# Substitutions in a minibinder against a STAS domain-containing protein

The target is a STAS domain-containing protein from Thioalkalivibrio.

Target sequence: MNTNEQPAIELPERLRIDAVETLTETARQPLDQGQPLRLDGDSVRDTDTAGLQLLAMLRREADRRGQPMTLDPVSPALESGLQRLGLEGHVQDSANPQGS

Starting binder sequence: SERLIRALVALARVYAKQYARITGKPGAGDNIPEEYYEARERIREELKGEDIDEIYALENLASEVAFEVFEAERELSDEELREIFREKLRKVLN

All structures and binding effects here come from computation, not from measurement.

## Tyr36Phe

What happens when binder Tyr36 loses its hydroxyl? Tyr36Phe is predicted to bind more weakly than the starting design. The ring still meets target Ile17 and Ala50, but leaves Asp48 and cannot hydrogen-bond to the Ala50 backbone, a likely source of the cost.

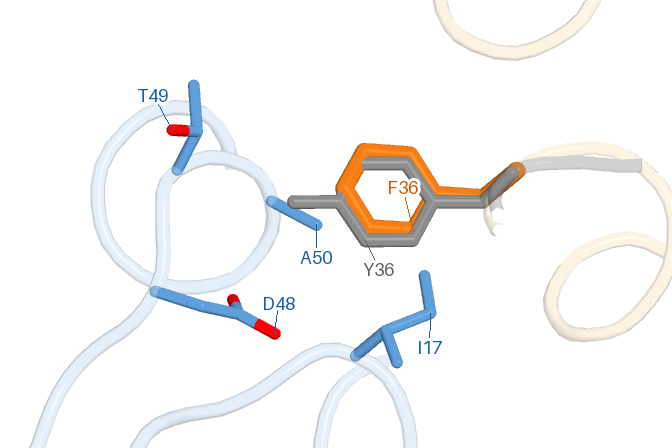
Tyr36Phe near target Ile17, Asp48 and Ala50, with the old side chain gray, the new one orange and target residues blue. Throughout, dashed lines are the polar contacts of just the one model drawn; the text counts only contacts that most of the models share.

## Thr23Tyr, Tyr37Met, Arg40Lys and Ser63Asn

How do these substitutions fare together? They are expected to reduce affinity sharply. Binder Tyr23 and Lys40 gain hydrogen bonds to target Glu61 and Thr49, respectively, and Asn63 keeps one to Gln53. Binder Met37, however, gives up tyrosine's contacts with target Ile17 and Asp18, a plausible but unproven cause.

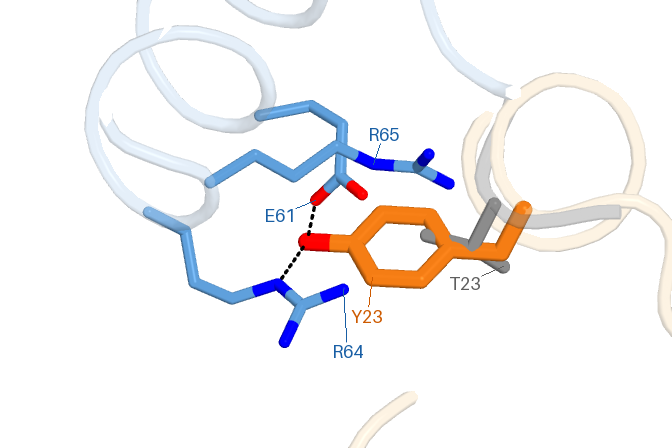
Thr23Tyr beside target Glu61, Arg64 and Arg65.

## Ile22Met

Can methionine replace binder Ile22? Ile22Met underperforms in silico. It still lies against target Leu54, Met57, Leu58 and Glu61 but loses Thr24. This largely hydrophobic patch may prefer a compact, branched side chain to a flexible one.

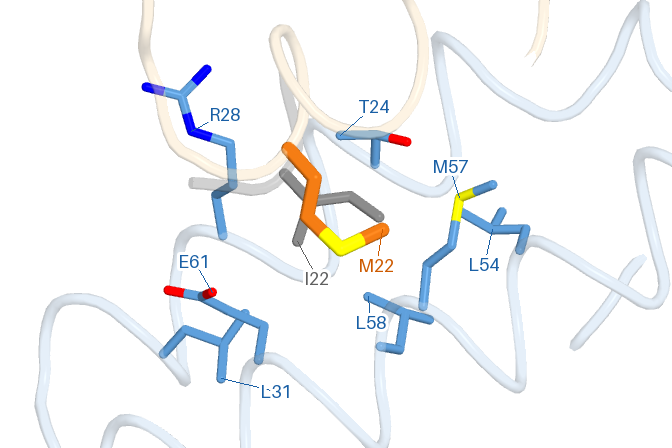
Ile22Met among target Thr24, Leu54, Met57 and Leu58.

## Ile22Met and Tyr36Phe

What if Ile22Met and Tyr36Phe are combined? The pair is predicted to bind worse, so the starting design remains the current lead. Binder Met22 misses target Thr24 and Leu54, while Phe36 again lacks the hydrogen bond to the target's Ala50 backbone.

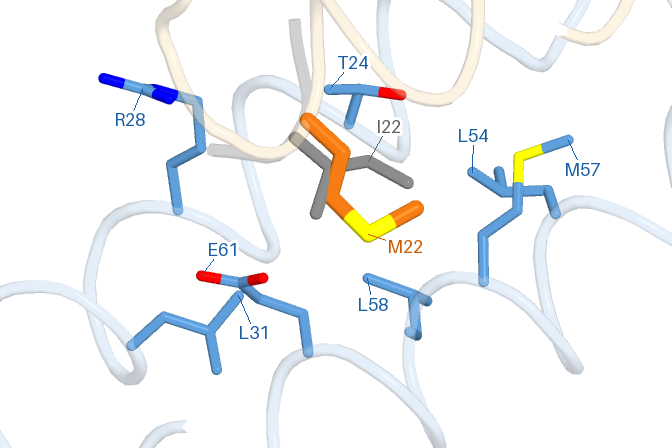
Ile22Met in the double variant, with target Thr24, Leu54 and Met57.

## Gln18Met

How does methionine do in place of binder Gln18? Gln18Met is expected to enhance affinity and becomes the current lead. It keeps glutamine's contacts with target Val20 and Met57 and adds Ala50 and Leu54. These neighbours are all nonpolar, so they probably suit a greasy thioether better than an amide that needs hydrogen-bond partners.

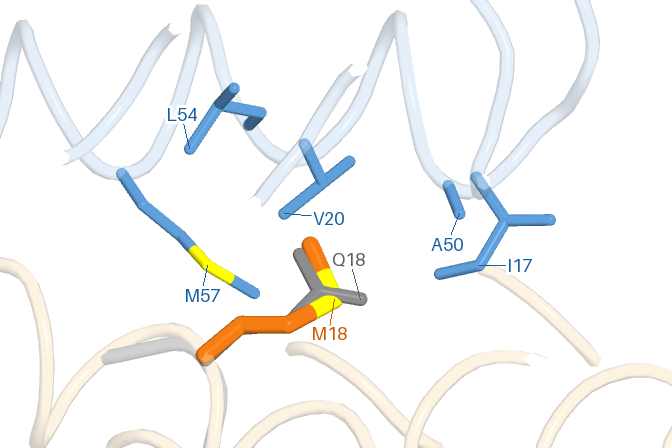
Gln18Met among target Val20, Ala50, Leu54 and Met57.

## Thr23Arg, Pro33Lys, Glu59Asn and Phe67Ile

What comes of changing three helices at once? The variant is predicted to bind more tightly, and all four substitutions carry forward. Binder Arg23 forms a salt bridge with target Glu61, although it also approaches the like-charged Arg64. Binder Lys33 keeps proline's contact with target Ile17 and adds a bridge to Asp18.

Binder Asn59 preserves the hydrogen bond to target Thr49, and Ile67 the packing against target Arg60. The new charge pairs may explain the gain, but no substitution is tested alone.

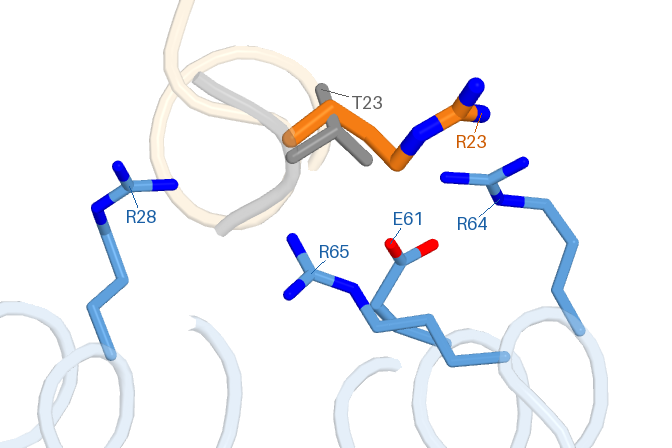
Thr23Arg beside target Glu61 and Arg64.

## Ile22Lys and Tyr56Ile

How does the current lead respond to Ile22Lys with Tyr56Ile? The variant is predicted to bind far worse, and its position on the target becomes uncertain. Lysine puts a charge where binder Ile22 meets target Leu54, Met57 and Leu58, while Tyr56Ile removes a ring resting on target Thr49, Arg84 and Leu85. Either could be responsible.

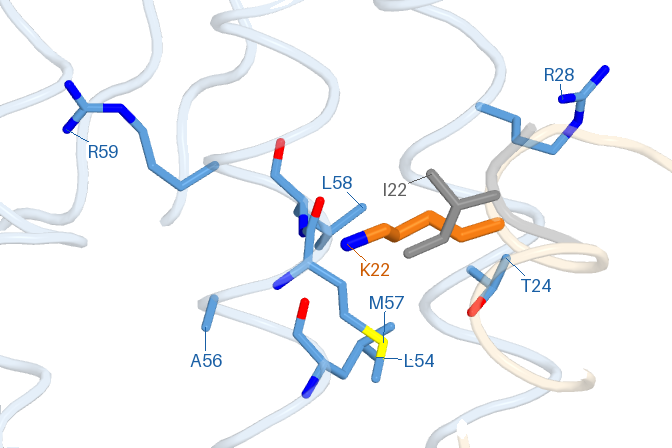
Ile22Lys laid onto the earlier design's pose, near target Leu54, Met57 and Leu58.

## Glu75Ser

Does Glu75Ser, in a binder loop, matter? Predicted affinity is essentially unchanged, and the substitution is not kept. Neither side chain makes lasting contact with the target.

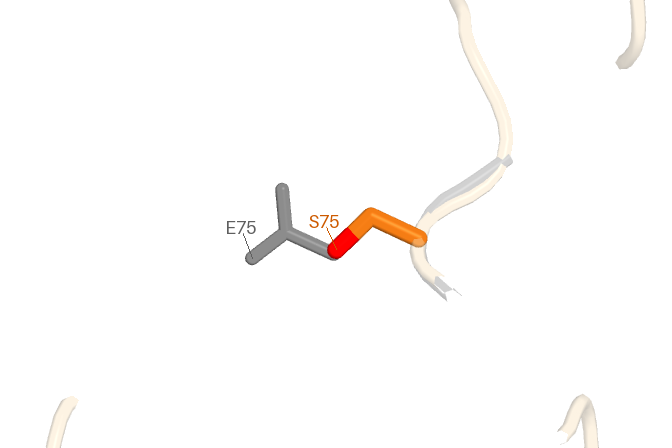
Glu75Ser, with no target residue close enough to draw.

## Gly24Glu and Tyr56Val

What follows from Gly24Glu with Tyr56Val? The variant underperforms the current lead in silico. Binder Glu24, in a loop, gains a salt bridge to target Arg28 but sits near the negative Asp32. Binder Val56 reaches only target Leu85, losing Thr49 and Arg84. Repulsion, lost packing or both may outweigh the bridge.

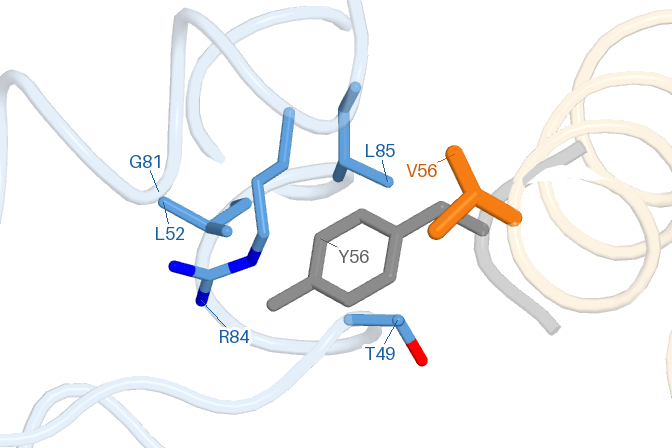
Tyr56Val near target Thr49, Arg84 and Leu85.

## Arg21Met, Arg23Trp, Ser63Ala and Glu71Leu

What if these polar binder residues turn hydrophobic? Predicted binding stays about level, and the current lead stands. Salt bridges to target Glu21, Glu25, Glu61 and Arg60 disappear, as does a hydrogen bond to Gln53. Possibly in compensation, binder Met21 lies against target Val20, Glu21 and Thr24, and Trp23 hydrogen-bonds to target Glu61.

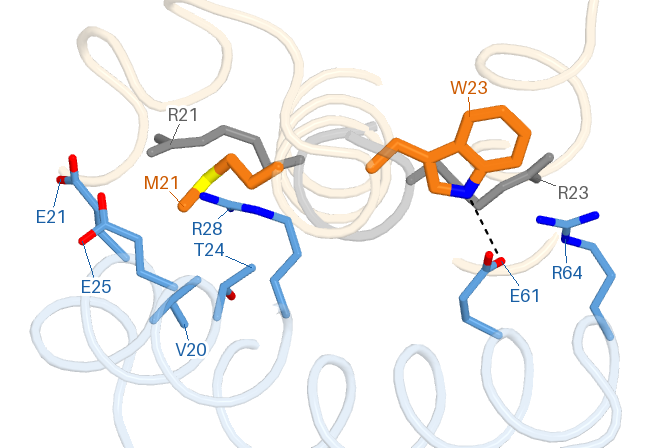
Arg21Met and Arg23Trp with target Val20, Glu21, Thr24, Glu61 and Arg64.

## Arg23Ile and Asn59Lys

How does Arg23Ile pair with Asn59Lys? Together they are expected to reduce affinity greatly. Binder Ile23 touches target Glu61 without a salt bridge, and binder Lys59 touches target Thr49 without a hydrogen bond. The previous variant tolerates losing that bridge, so suspicion falls on Lys59 or on isoleucine's shape.

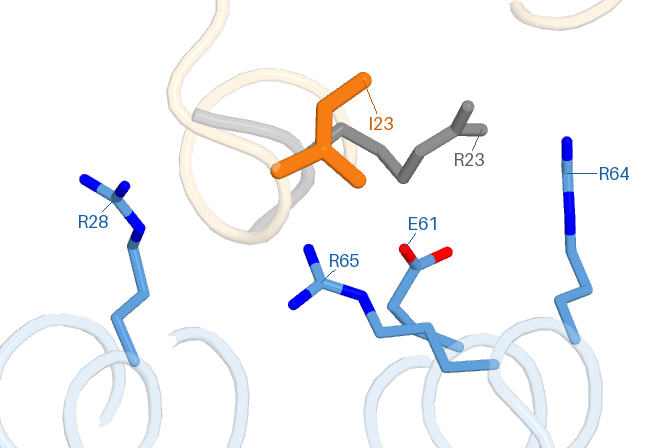
Arg23Ile beside target Glu61 and Arg64.

## Tyr36Ile and Ile52Tyr

Can binder Tyr36 and Ile52 trade side chains? The swap is predicted to bind much more weakly. Ile36 retains target Ile17 and Ala50 but loses Asp48 and the hydrogen bonds to Thr49 and Ala50. Binder Ile52 only grazes target Arg84, and Tyr52 finds no steady partner. Given the Tyr36Phe result, position 36 is the likelier cause.

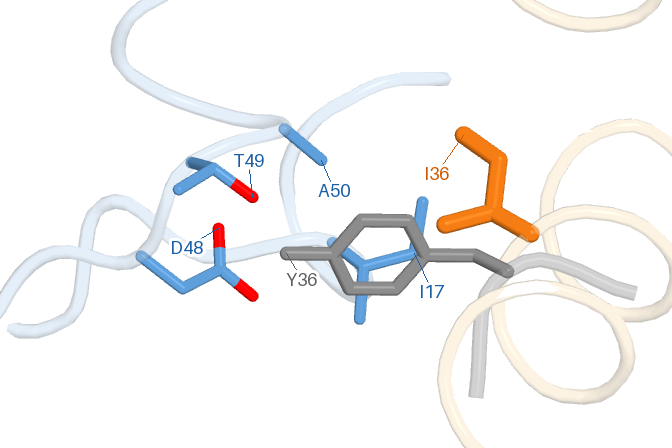
Tyr36Ile near target Ile17, Asp48, Thr49 and Ala50.

## Tyr15Phe and Ile22Glu

What do Tyr15Phe and Ile22Glu do together? They underperform badly in silico, leaving no reliable bound arrangement. Binder Phe15 lacks the hydroxyl that bonds to target Thr49, and Glu22 brings a charge to the target's hydrophobic patch. As with lysine, stripping water from that charge is probably costly, though neither is tested alone.

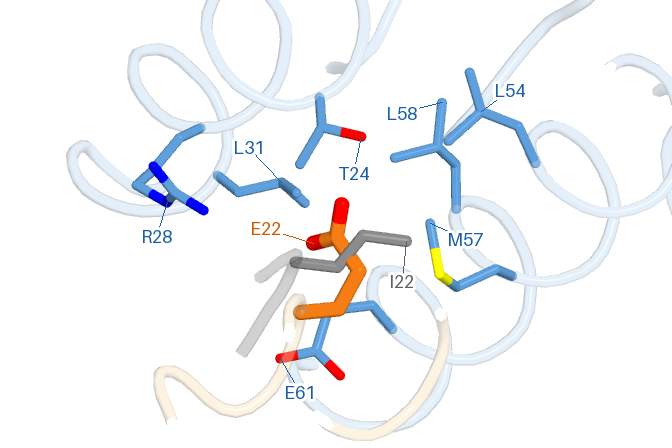
Ile22Glu among target Leu54, Met57, Leu58 and Glu61.

## Arg21Lys

Does it matter which positive residue occupies binder position 21? Arg21Lys is predicted to bind about equally well and is not adopted. Lysine keeps the salt bridge to target Glu21 and drops the one to Glu25, which appears dispensable.

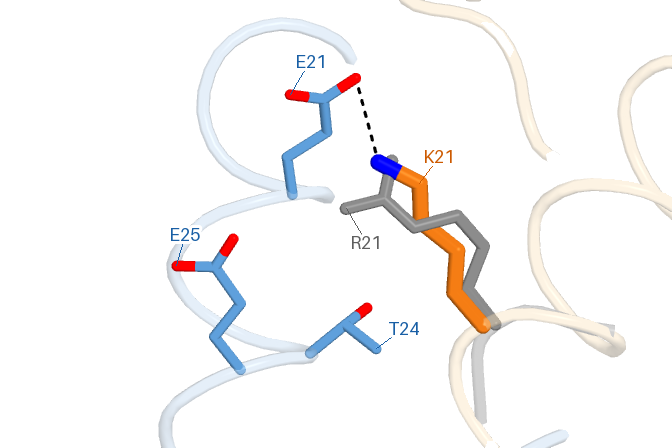
Arg21Lys near target Glu21, Thr24 and Glu25.

## Arg21Ser and Arg23Phe

What if serine and phenylalanine replace these binder arginines? Expected affinity hardly moves, so the current lead stays. The salt bridges vanish, but Ser21 contacts target Thr24 and bonds through its backbone to target Arg28, while Phe23 rests on target Glu61. Neither binder position seems to require a charge.

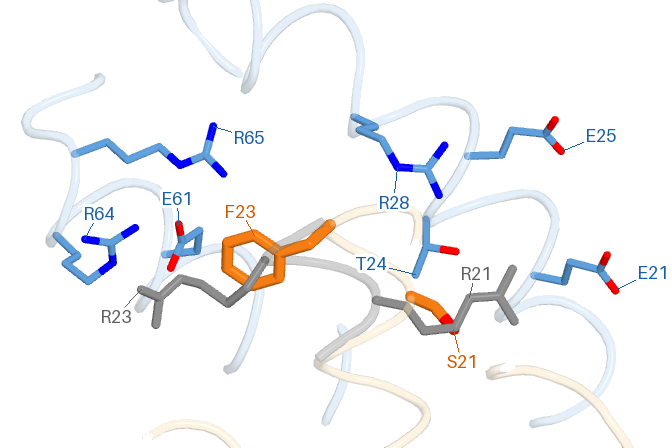
Arg21Ser and Arg23Phe with target Thr24, Arg28 and Glu61.

## Glu64Asp

What does shortening binder Glu64 do? Glu64Asp performs much like the current lead in silico and is set aside. Neither acid, on the third helix, steadily engages the target.

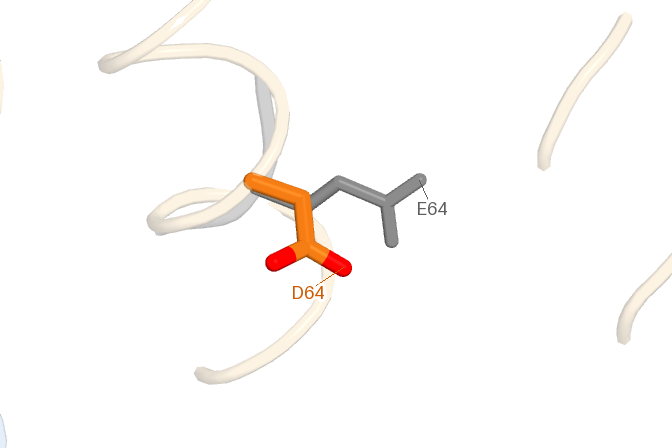
Glu64Asp, with no target residue near enough to show.

## Ala16Gly and Arg40Gln

How does Ala16Gly combine with Arg40Gln? The variant outperforms in silico and becomes the current lead. Binder Arg40 sits near the like-charged target Arg16, whereas neutral Gln40 hydrogen-bonds to target Thr49. Relief of repulsion and the new bond may both help. Binder position 16 has no stable target contact before or after, though an indirect contribution remains possible.

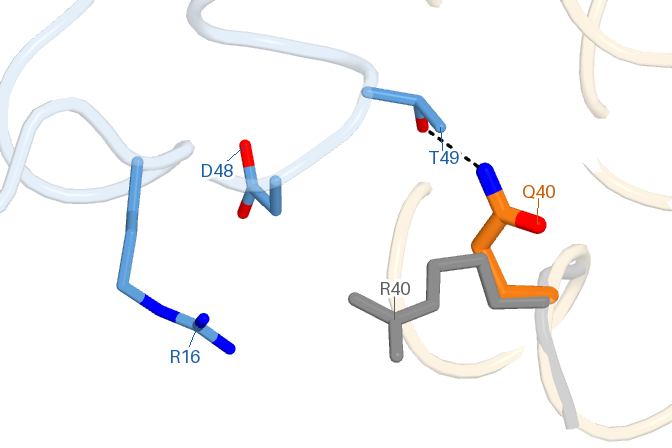
Arg40Gln near target Arg16, Asp48 and Thr49.

## Arg21Lys and Ile22Val

What is the effect of Arg21Lys with Ile22Val? Predicted binding is about the same, and neither is kept. Binder Lys21 trades contacts with target Thr24 and Arg28 for a bridge to Glu21. Binder Val22 loses target Leu54 but holds Met57, Leu58 and Glu61, consistent with a preference for branched hydrophobic residues.

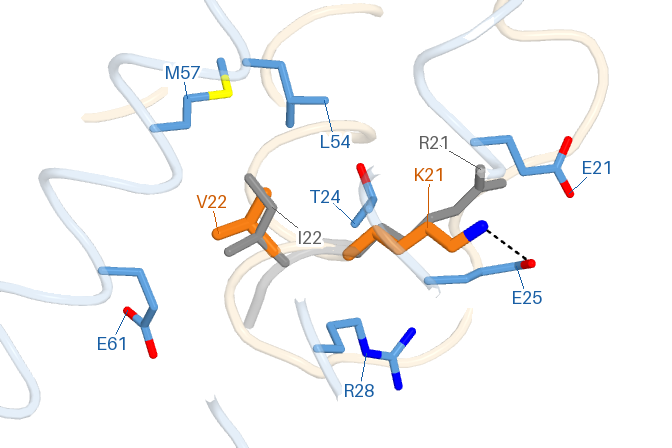
Arg21Lys and Ile22Val with target Glu21, Leu54, Met57 and Glu61.

## The final design

The best design overall carries Ala16Gly, Gln18Met, Thr23Arg, Pro33Lys, Arg40Gln, Glu59Asn and Phe67Ile. It is predicted to bind far better than the start, through a confidently modelled interface.

Final binder sequence: SERLIRALVALARVYGKMYARIRGKPGAGDNIKEEYYEAQERIREELKGEDIDEIYALNNLASEVAIEVFEAERELSDEELREIFREKLRKVLN

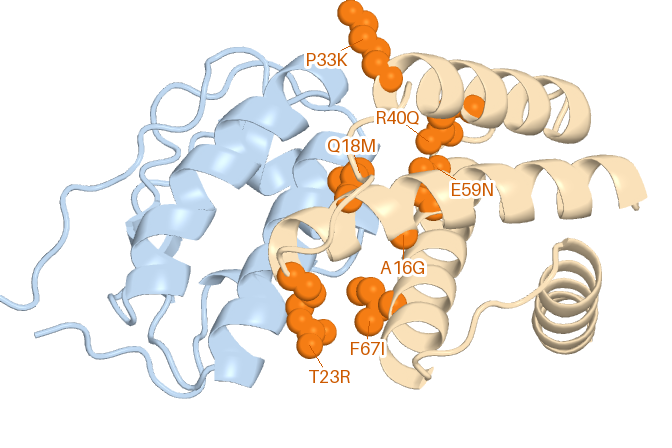
The final complex, with the target pale blue, the binder pale orange and side chains that differ from the start as orange spheres.

## What this target wants from a binder

The predictions favor nonpolar cover over target Val20, Ala50, Leu54, Met57 and Leu58. Methionine at binder position 18 is the only gain traced to a single substitution, and position 22 appears to suit isoleucine or valine.

They also favor neutral hydrogen-bonding groups around target Thr49, supplied by binder Tyr15, Tyr36, Gln40 and Asn59, with the clearest evidence for Tyr36. Less directly, they support binder Tyr37 and Lys33 near target Ile17 and Asp18, and the large Tyr56 ring against target Arg84 and Leu85. Binder position 21 is permissive, and position 23 accepts arginine, tryptophan or phenylalanine in the combinations tried.

The predictions argue against methionine at binder position 22 and against losing the Tyr36 hydroxyl. From combined variants alone, they also caution against a charge at 22, smaller side chains at 37 or 56, and lysine at 59.